Scientist: The target is an N-acetyltransferase domain-containing protein, or one domain of it: MKLVAIPIEELDKVWSLIEKDIKNALAYSGQLTDSDFVYETAKQGKFQVWVIWDKDEKITANKYYGVVVTEIIQRKYGKVCHVYIVTGRQMSKWQHLISEVEKFAKEEGCKMMELIARPGWQKVYNNHGYKRTHVVLEKQIKQEDKDVK

The starting design is a 70-residue minibinder: QVADREILRVFELSGGRRIYAYRDADGRYRIAIVTDDDRVVEEVSFSNARRPTYEEAEDMAEILAVALNQ

Modelled complex:
């Protein structure tokens, strides 16, 4: 099981493989973004796209396990590797690959890992040395739509 | 020694195209998408500054084959 980085130039070819998992991940947290935003932001070089791959899996259709999307964010006192999306199937089999994302972050000069995870994943990341410091709370603000056309 | 293009892996695509993972004359691992008569349609990019390992090229070629055969 391994992380495979997808070059920007090849993202188009891979998109059909990963798009459903990306859509599923984005549906959890709200409606202010979509898979097209992830695609365009990755094409701009702002996101890194990683495929979870098991070449040793005997059934070819089962070799793809999921997708990770990261962003290197420059803050005032250092870089942060923000894990924007972690999604797929049988994630307990590849959760340990967060250490490979951490290695990438270190090579990029990041001082911190940051992620926003569904509540069910807190214990998994605690086992990898992550601390919950904040929670994200959401409330939709109703707006009157006056300029539809 | 390595020839100018040493074909290391071949993945079949629907429609008769193929993906080659190969070693070029400089010893770099590369990926090409070819027609059924071996004309190169595209050289696959790897990221930026680092030369890919064989395993990285093989894995990428297979991922592309799976994605393109959907």
């Amino acid at each position: 099981m391994k992380l495979v980085a997808i070059p920007i130039e090849e993202l188009d070819k891979v998109w059909s493989l990963i798009e459903k998992d990306i859509k599923n991940a984005l549906a959890y947290s709200g409606q202010l973004t979509d898979s097209d935003f992830v695609y365009e932001t990755a094409k701009q070089g702002k996101f890194q796209v990683w495929v979870i791959w098991d070449k040793d899996e005997k059934i070819t259709a089962n070799k793809y396990y999921g997708v990770v999307v990261t962003e290197i964010i420059q803050r005032k006192y250092g870089k942060v590797c923000h894990v924007y999306i972690v999604t797929g199937r049988q994630m307990s089999k590849w959760q340990h690959l967060i250490s490979e994302v951490e290695k990438f972050a270190k090579e990029e000069g990041c001082k911190m890992m940051e992620l926003i995870a569904r509540p069910g994943w807190q214990k998994v990341y605690n086992n990898h040395g992550y601390k919950r410091t904040h929670v994200v709370l959401e409330k939709q603000i109703k707006q009157e739509d006056k300029d539809v056309k | 020694q390595v020839a100018d293009r040493e074909i290391l892996r071949v993945f079949e695509l629907s429609g008769g195209r193929r993906i080659y993972a190969y070693r070029d004359a400089d010893g770099r691992y590369r990926i090409a998408i070819v027609t059924d008569d071996d004309r190169v349609v595209e050289e696959v990019s790897f990221s930026n500054a680092r030369r890919p390992t064989y395993e990285e090229a093989e894995d990428m070629a297979e991922i592309l084959a799976v994605a393109l055969n959907q």

Where do they meet?

Colleague: The binder's helix lies across a hydrophobic patch formed by target Val4, Ile6, Pro7, Val14, Leu17 and Trp53, bordered by Lys2, Lys55 and Lys63. Binder strands and a loop meet target Glu9, Glu10 and Lys13. Every structure, gain, loss and neutral effect here is computed, not measured. Each mutant is compared with the parent sequence, the best design so far.

Scientist: What do Glu42Met in a strand and Val44Tyr and Gln70Leu in loops do?

Colleague: They bring a large predicted loss, with no reliable placement of the binder. Glu42's salt bridge to target Lys13 is forfeited, and tyrosine may be too bulky where Val44 meets target Glu10.

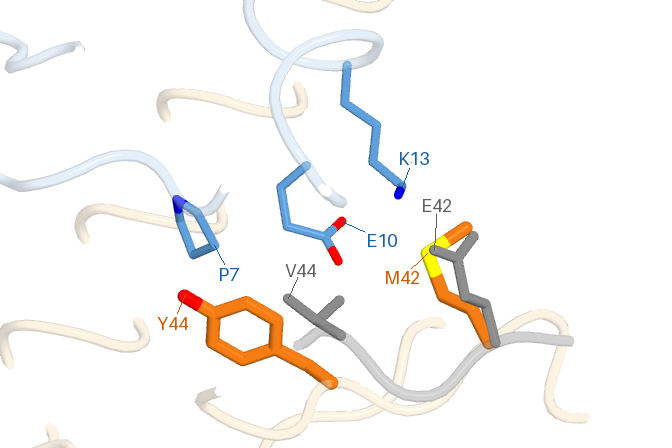
Val44Tyr and Glu42Met, overlaid on the parent pose near target Glu10 and Lys13, with old side chains gray, new ones orange and target residues blue. Only one of the repeated predictions is pictured each time, with dashes for its possible hydrogen bonds; the text goes by what most predictions agree on, which may be fewer bonds.

Scientist: And Met60Tyr with Glu62Asp, in the helix?

Colleague: The pair is predicted to impair binding. Tyr60 keeps methionine's contacts with target Ile6 and Pro7, reaches Val14 and hydrogen-bonds to Glu10, while Asp62 still pairs with target Lys63. However, binder Ile33 and Ala67 lose target Lys13 and Leu17, so the larger ring may disturb the fit elsewhere.

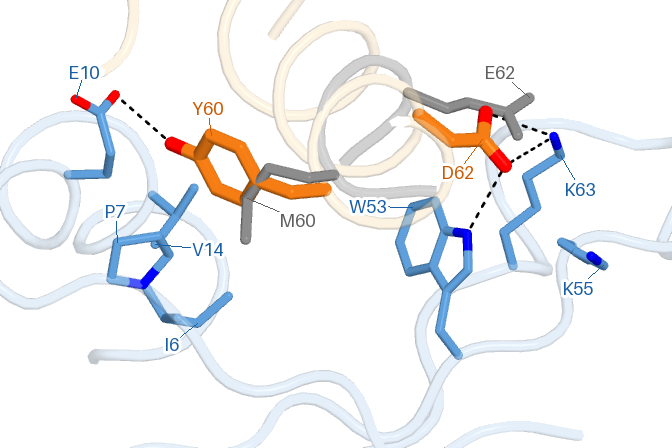
Met60Tyr and Glu62Asp with target Ile6, Pro7, Glu10, Trp53 and Lys63.

Scientist: What about Leu64Lys and Val66Glu, further along the helix?

Colleague: The predicted loss is large, and the binding mode becomes uncertain. Leu64 rests against target Lys13 and Val66 against Trp53. The changes probably set like charges together and press a carboxylate onto a hydrophobic surface.

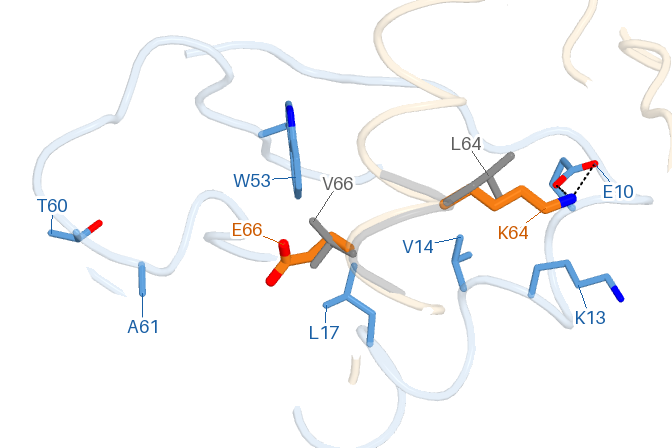
Leu64Lys and Val66Glu near target Lys13 and Trp53.

Scientist: How do Ser47Tyr in the loop and Asp59Leu in the helix fare?

Colleague: They are predicted to improve binding, and this mutant becomes the parent sequence. Serine only grazes target Pro7, whereas tyrosine lies against Ala5, Pro7, Gln48 and Phe104. Leu59 trades aspartate's salt bridges for packing with target Val4, Lys2 and Lys55, whose long side chains are partly nonpolar. Either change could help by burying more surface.

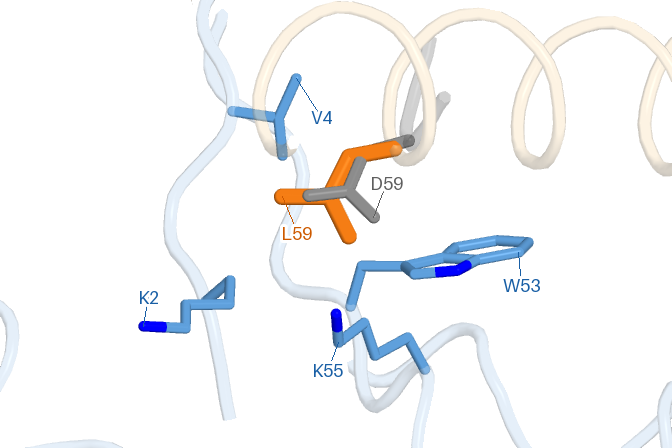
Asp59Leu among target Lys2, Val4, Trp53 and Lys55.

Scientist: Suppose the helix takes Glu55Asp and Glu62Arg.

Colleague: Predicted binding falls sharply. The shorter Asp55 loses the salt bridges to target Lys2 and Lys55. Arg62 gives up glutamate's hydrogen bond to target Trp53 and salt bridge to Lys63, and its positive charge probably suits this lysine-rich edge poorly.

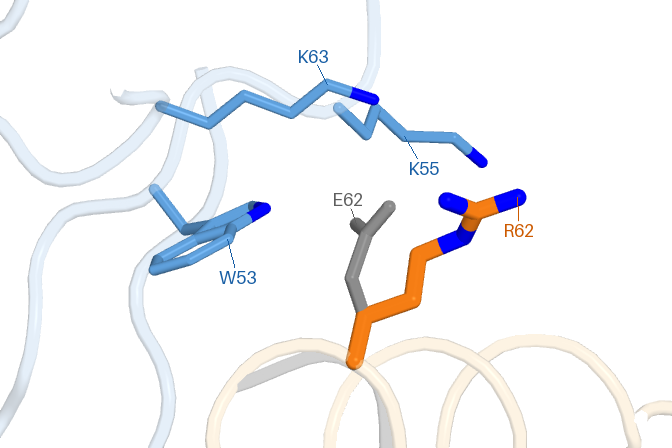
Glu62Arg beside target Trp53, Lys55 and Lys63.

Scientist: And Glu62Arg paired with Val44Ile?

Colleague: That also gives a large predicted loss. Ile44 adds contact with target Lys13, but Arg62 again lacks glutamate's polar bonds. The binder shifts, and its Glu55 parts from target Lys2. Arginine is the common suspect, though it never appears alone.

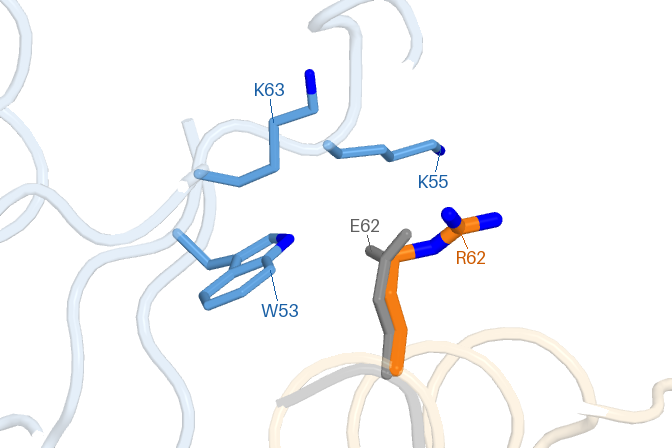
Glu62Arg with target Trp53, Lys55 and Lys63.

Scientist: What happens with Val44Gly and Glu62Asn?

Colleague: They are predicted to impair binding severely. Glycine has no side chain to meet target Glu10, and the shorter, neutral asparagine holds neither Trp53 nor Lys63. Both positions lose stable contact with the target.

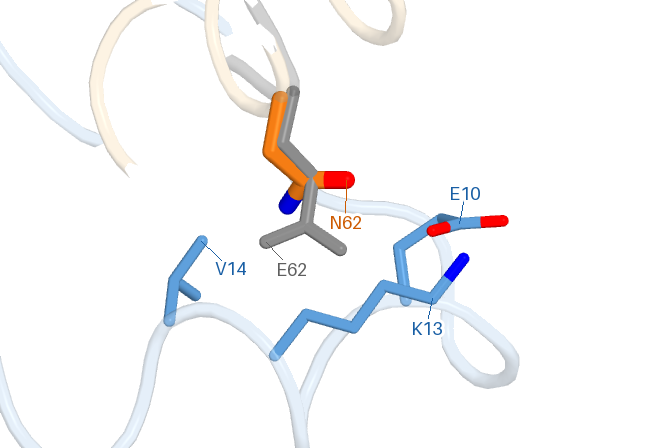
Glu62Asn near target Glu10, Lys13 and Val14, with the old binder overlaid on the new pose.

Scientist: How about Met60Phe, Val66Ile and Ala67Asp in the helix?

Colleague: A large predicted loss follows, and the binder docks differently. Phe60 leaves target Ile6 and Pro7 for the Trp53 area, Ile66 moves from Trp53 toward Val4, and Asp67 abandons Leu17 to pair with Lys2. A charge may be hard to accommodate in alanine's nonpolar spot.

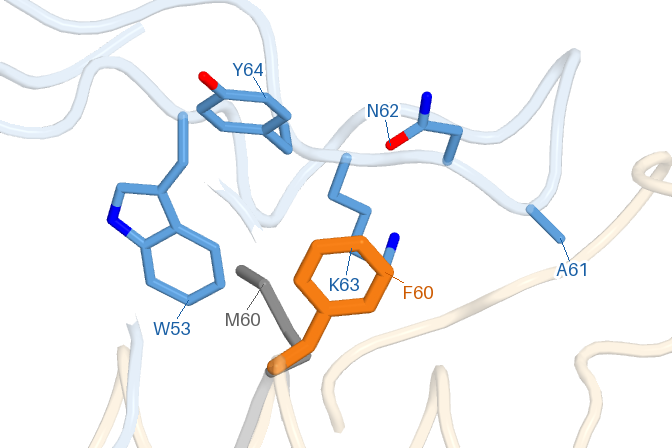
Met60Phe near target Trp53, Asn62, Lys63 and Tyr64, with the old binder overlaid on the new pose.

Scientist: What do Glu58Asp and Glu62Ser do in the helix?

Colleague: Predicted binding is about unchanged, and the parent sequence stays. Asp58 no longer reaches target Lys55, while Ser62 touches Trp53 without pairing with Lys63. Both salt bridges therefore seem dispensable here.

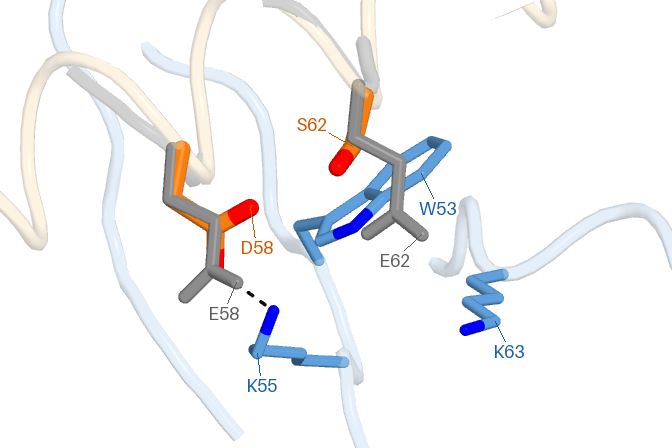
Glu62Ser and Glu58Asp facing target Trp53, Lys55 and Lys63.

Scientist: And Glu62Leu with Leu68Gly, near the helix end?

Colleague: They are predicted to impair binding greatly, leaving no dependable pose. Leucine cannot make glutamate's polar bonds, while glycine removes the packing against target Lys13 and may loosen the helix.

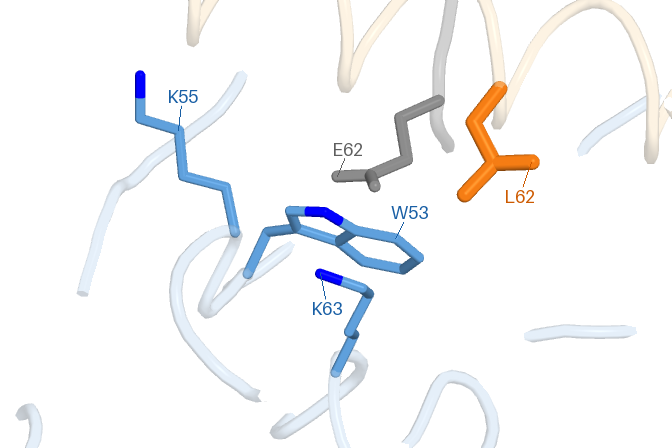
Glu62Leu, overlaid on the parent pose, near target Trp53, Lys55 and Lys63.

Scientist: What of Glu58Met and Glu62Ala?

Colleague: There is a predicted loss. Met58 lets go of target Lys55, and Ala62 keeps only its packing with Trp53. The aspartate and serine mutant drops the same salt bridges harmlessly, so the contacts don't explain the difference. Keeping some polarity along this edge may matter.

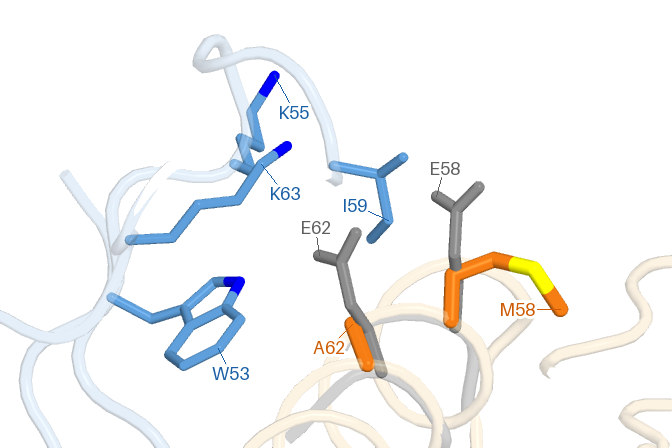
Glu62Ala and Glu58Met near target Trp53, Lys55 and Lys63.

Scientist: Take Val41Leu in a strand, together with Tyr47Phe and Glu58Gln.

Colleague: These give a predicted gain and enter the parent sequence. Phe47 keeps the ring against target Ala5, Gln48 and Phe104, so the hydroxyl seems unnecessary. Gln58 drops the bridge to target Lys55, and residue 41 has no lasting target contact before or after. No new contact accounts for the gain.

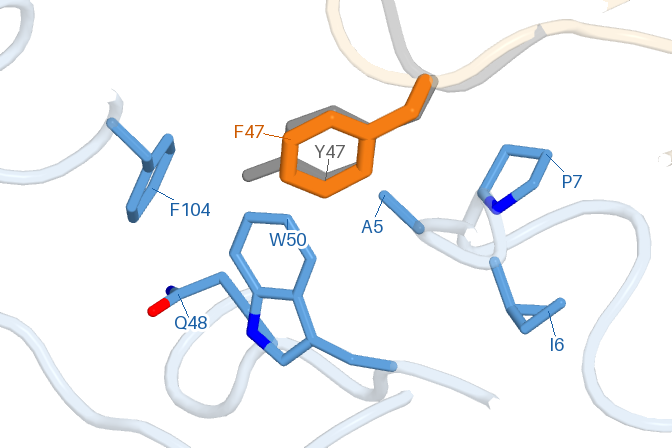
Tyr47Phe among target Ala5, Pro7, Gln48 and Phe104.

Scientist: What about Glu43Tyr in that strand and Arg51Pro in a loop?

Colleague: The pair is predicted to improve binding and is carried forward. Residue 43 merely brushes target Glu10 in either form, and residue 51 stays off the interface. Removing a negative charge near Glu10 or stiffening the loop might help, but the contacts show no clear cause.

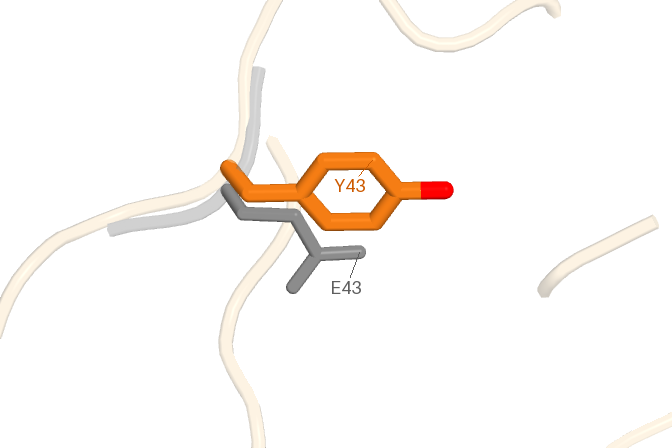
Glu43Tyr, with no target residue close enough to be drawn.

Scientist: And Glu62Trp with Ala67Leu?

Colleague: The predicted loss is large, with no trustworthy placement. Tryptophan puts a bulky ring where glutamate bonds to target Trp53 and Lys63, and leucine may overfill alanine's space against Val14 and Leu17.

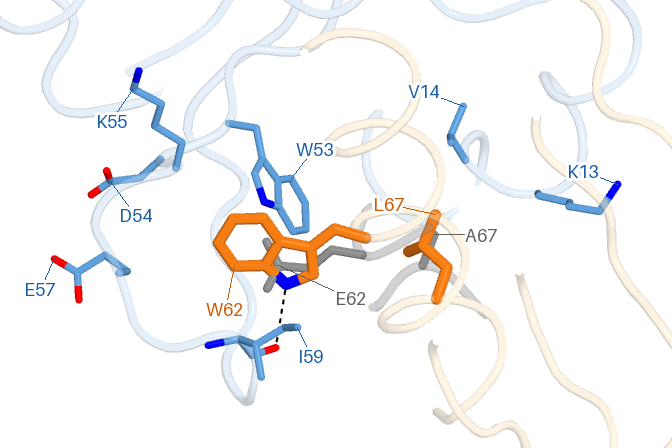
Glu62Trp and Ala67Leu near target Lys13, Val14, Trp53 and Lys55.

Scientist: How does the helix respond to Val66Leu and Ala67Glu?

Colleague: They are predicted to impair binding heavily, and the pose is again uncertain. Leucine may fit worse than valine against target Trp53 and Thr60, and glutamate brings bulk and charge to Val14 and Leu17. Every replacement of Ala67 is larger and accompanies a large predicted loss, although each comes with other changes.

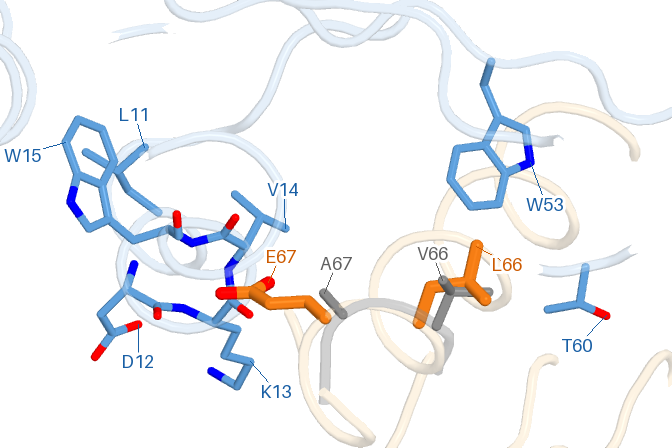
Ala67Glu and Val66Leu, overlaid on the parent pose, near target Val14, Trp53 and Thr60.

Scientist: What do Glu42Leu, Phe47Trp and Ile63Leu do?

Colleague: They bring a steep predicted loss and an unresolved binding mode. Leu42 cannot form the salt bridge to target Lys13, tryptophan may outgrow the site beside Phe104, and Leu63 reshapes the surface facing Val4 and Trp53. Their contributions cannot be separated.

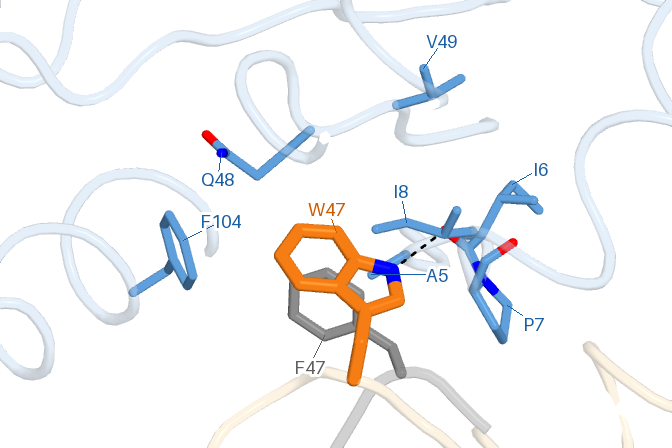
Phe47Trp near target Ala5, Pro7, Gln48 and Phe104.

Scientist: And Ser45Asp with Gln70Glu, both in loops?

Colleague: Predicted binding drops greatly. Ser45 nestles against target Pro7, Glu9 and Glu10, with a backbone hydrogen bond to Glu10. Aspartate loses these contacts and sits near Glu9, which probably repels it. Glu70 retains only faint contact with target Leu17, and binder Ala67 loses that residue too.

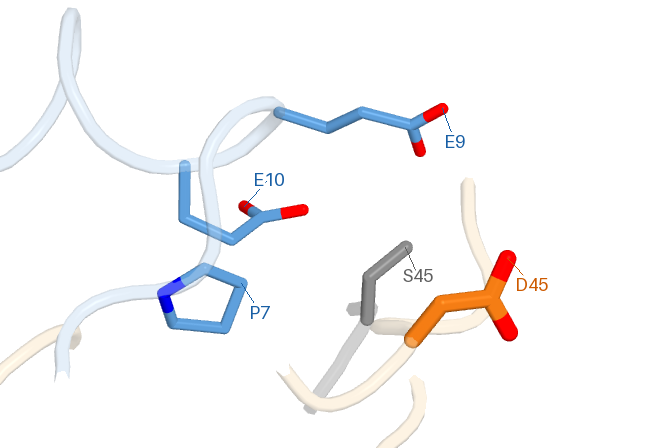
Ser45Asp beside target Pro7, Glu9 and Glu10.

Scientist: Which design is best overall?

Colleague: The one carrying Val41Leu, Glu43Tyr, Ser47Phe, Arg51Pro, Glu58Gln and Asp59Leu. It shows a large predicted gain over the start and a confidently modelled interface: QVADREILRVFELSGGRRIYAYRDADGRYRIAIVTDDDRVLEYVSFFNARPPTYEEAQLMAEILAVALNQ

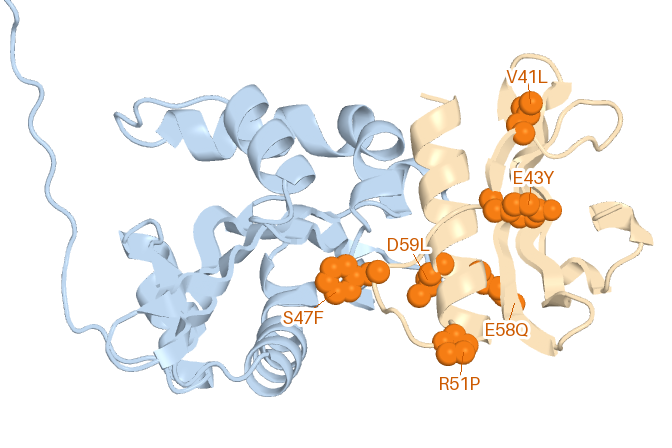
The final complex, with the target pale blue, the binder pale orange and side chains that differ from the start as orange spheres.

Scientist: So what does this target want from a binder?

Colleague: The predictions favor a closely fitted hydrophobic helix face: binder Leu59, Met60, Ile63 and Val66 over target Val4, Ile6, Pro7 and Trp53, with Leu64 and Leu68 against Lys13, and a small Ala67 against Val14 and Leu17. In the loop, they favor phenylalanine or tyrosine at 47 beside target Phe104, and a small, uncharged Ser45 by Glu9 and Glu10.

At the edges, they support keeping binder Glu42 for target Lys13 and Glu55 for Lys2. Position 62 appears suited to glutamate, with serine tolerated, and 58 needs no salt bridge. They disfavor charges on the hydrophobic face, extra bulk at 67, arginine or large hydrophobic residues at 62, an acid at 45, and glycine at 44 or 68. Since every mutant combines changes, these single-position preferences remain inferences.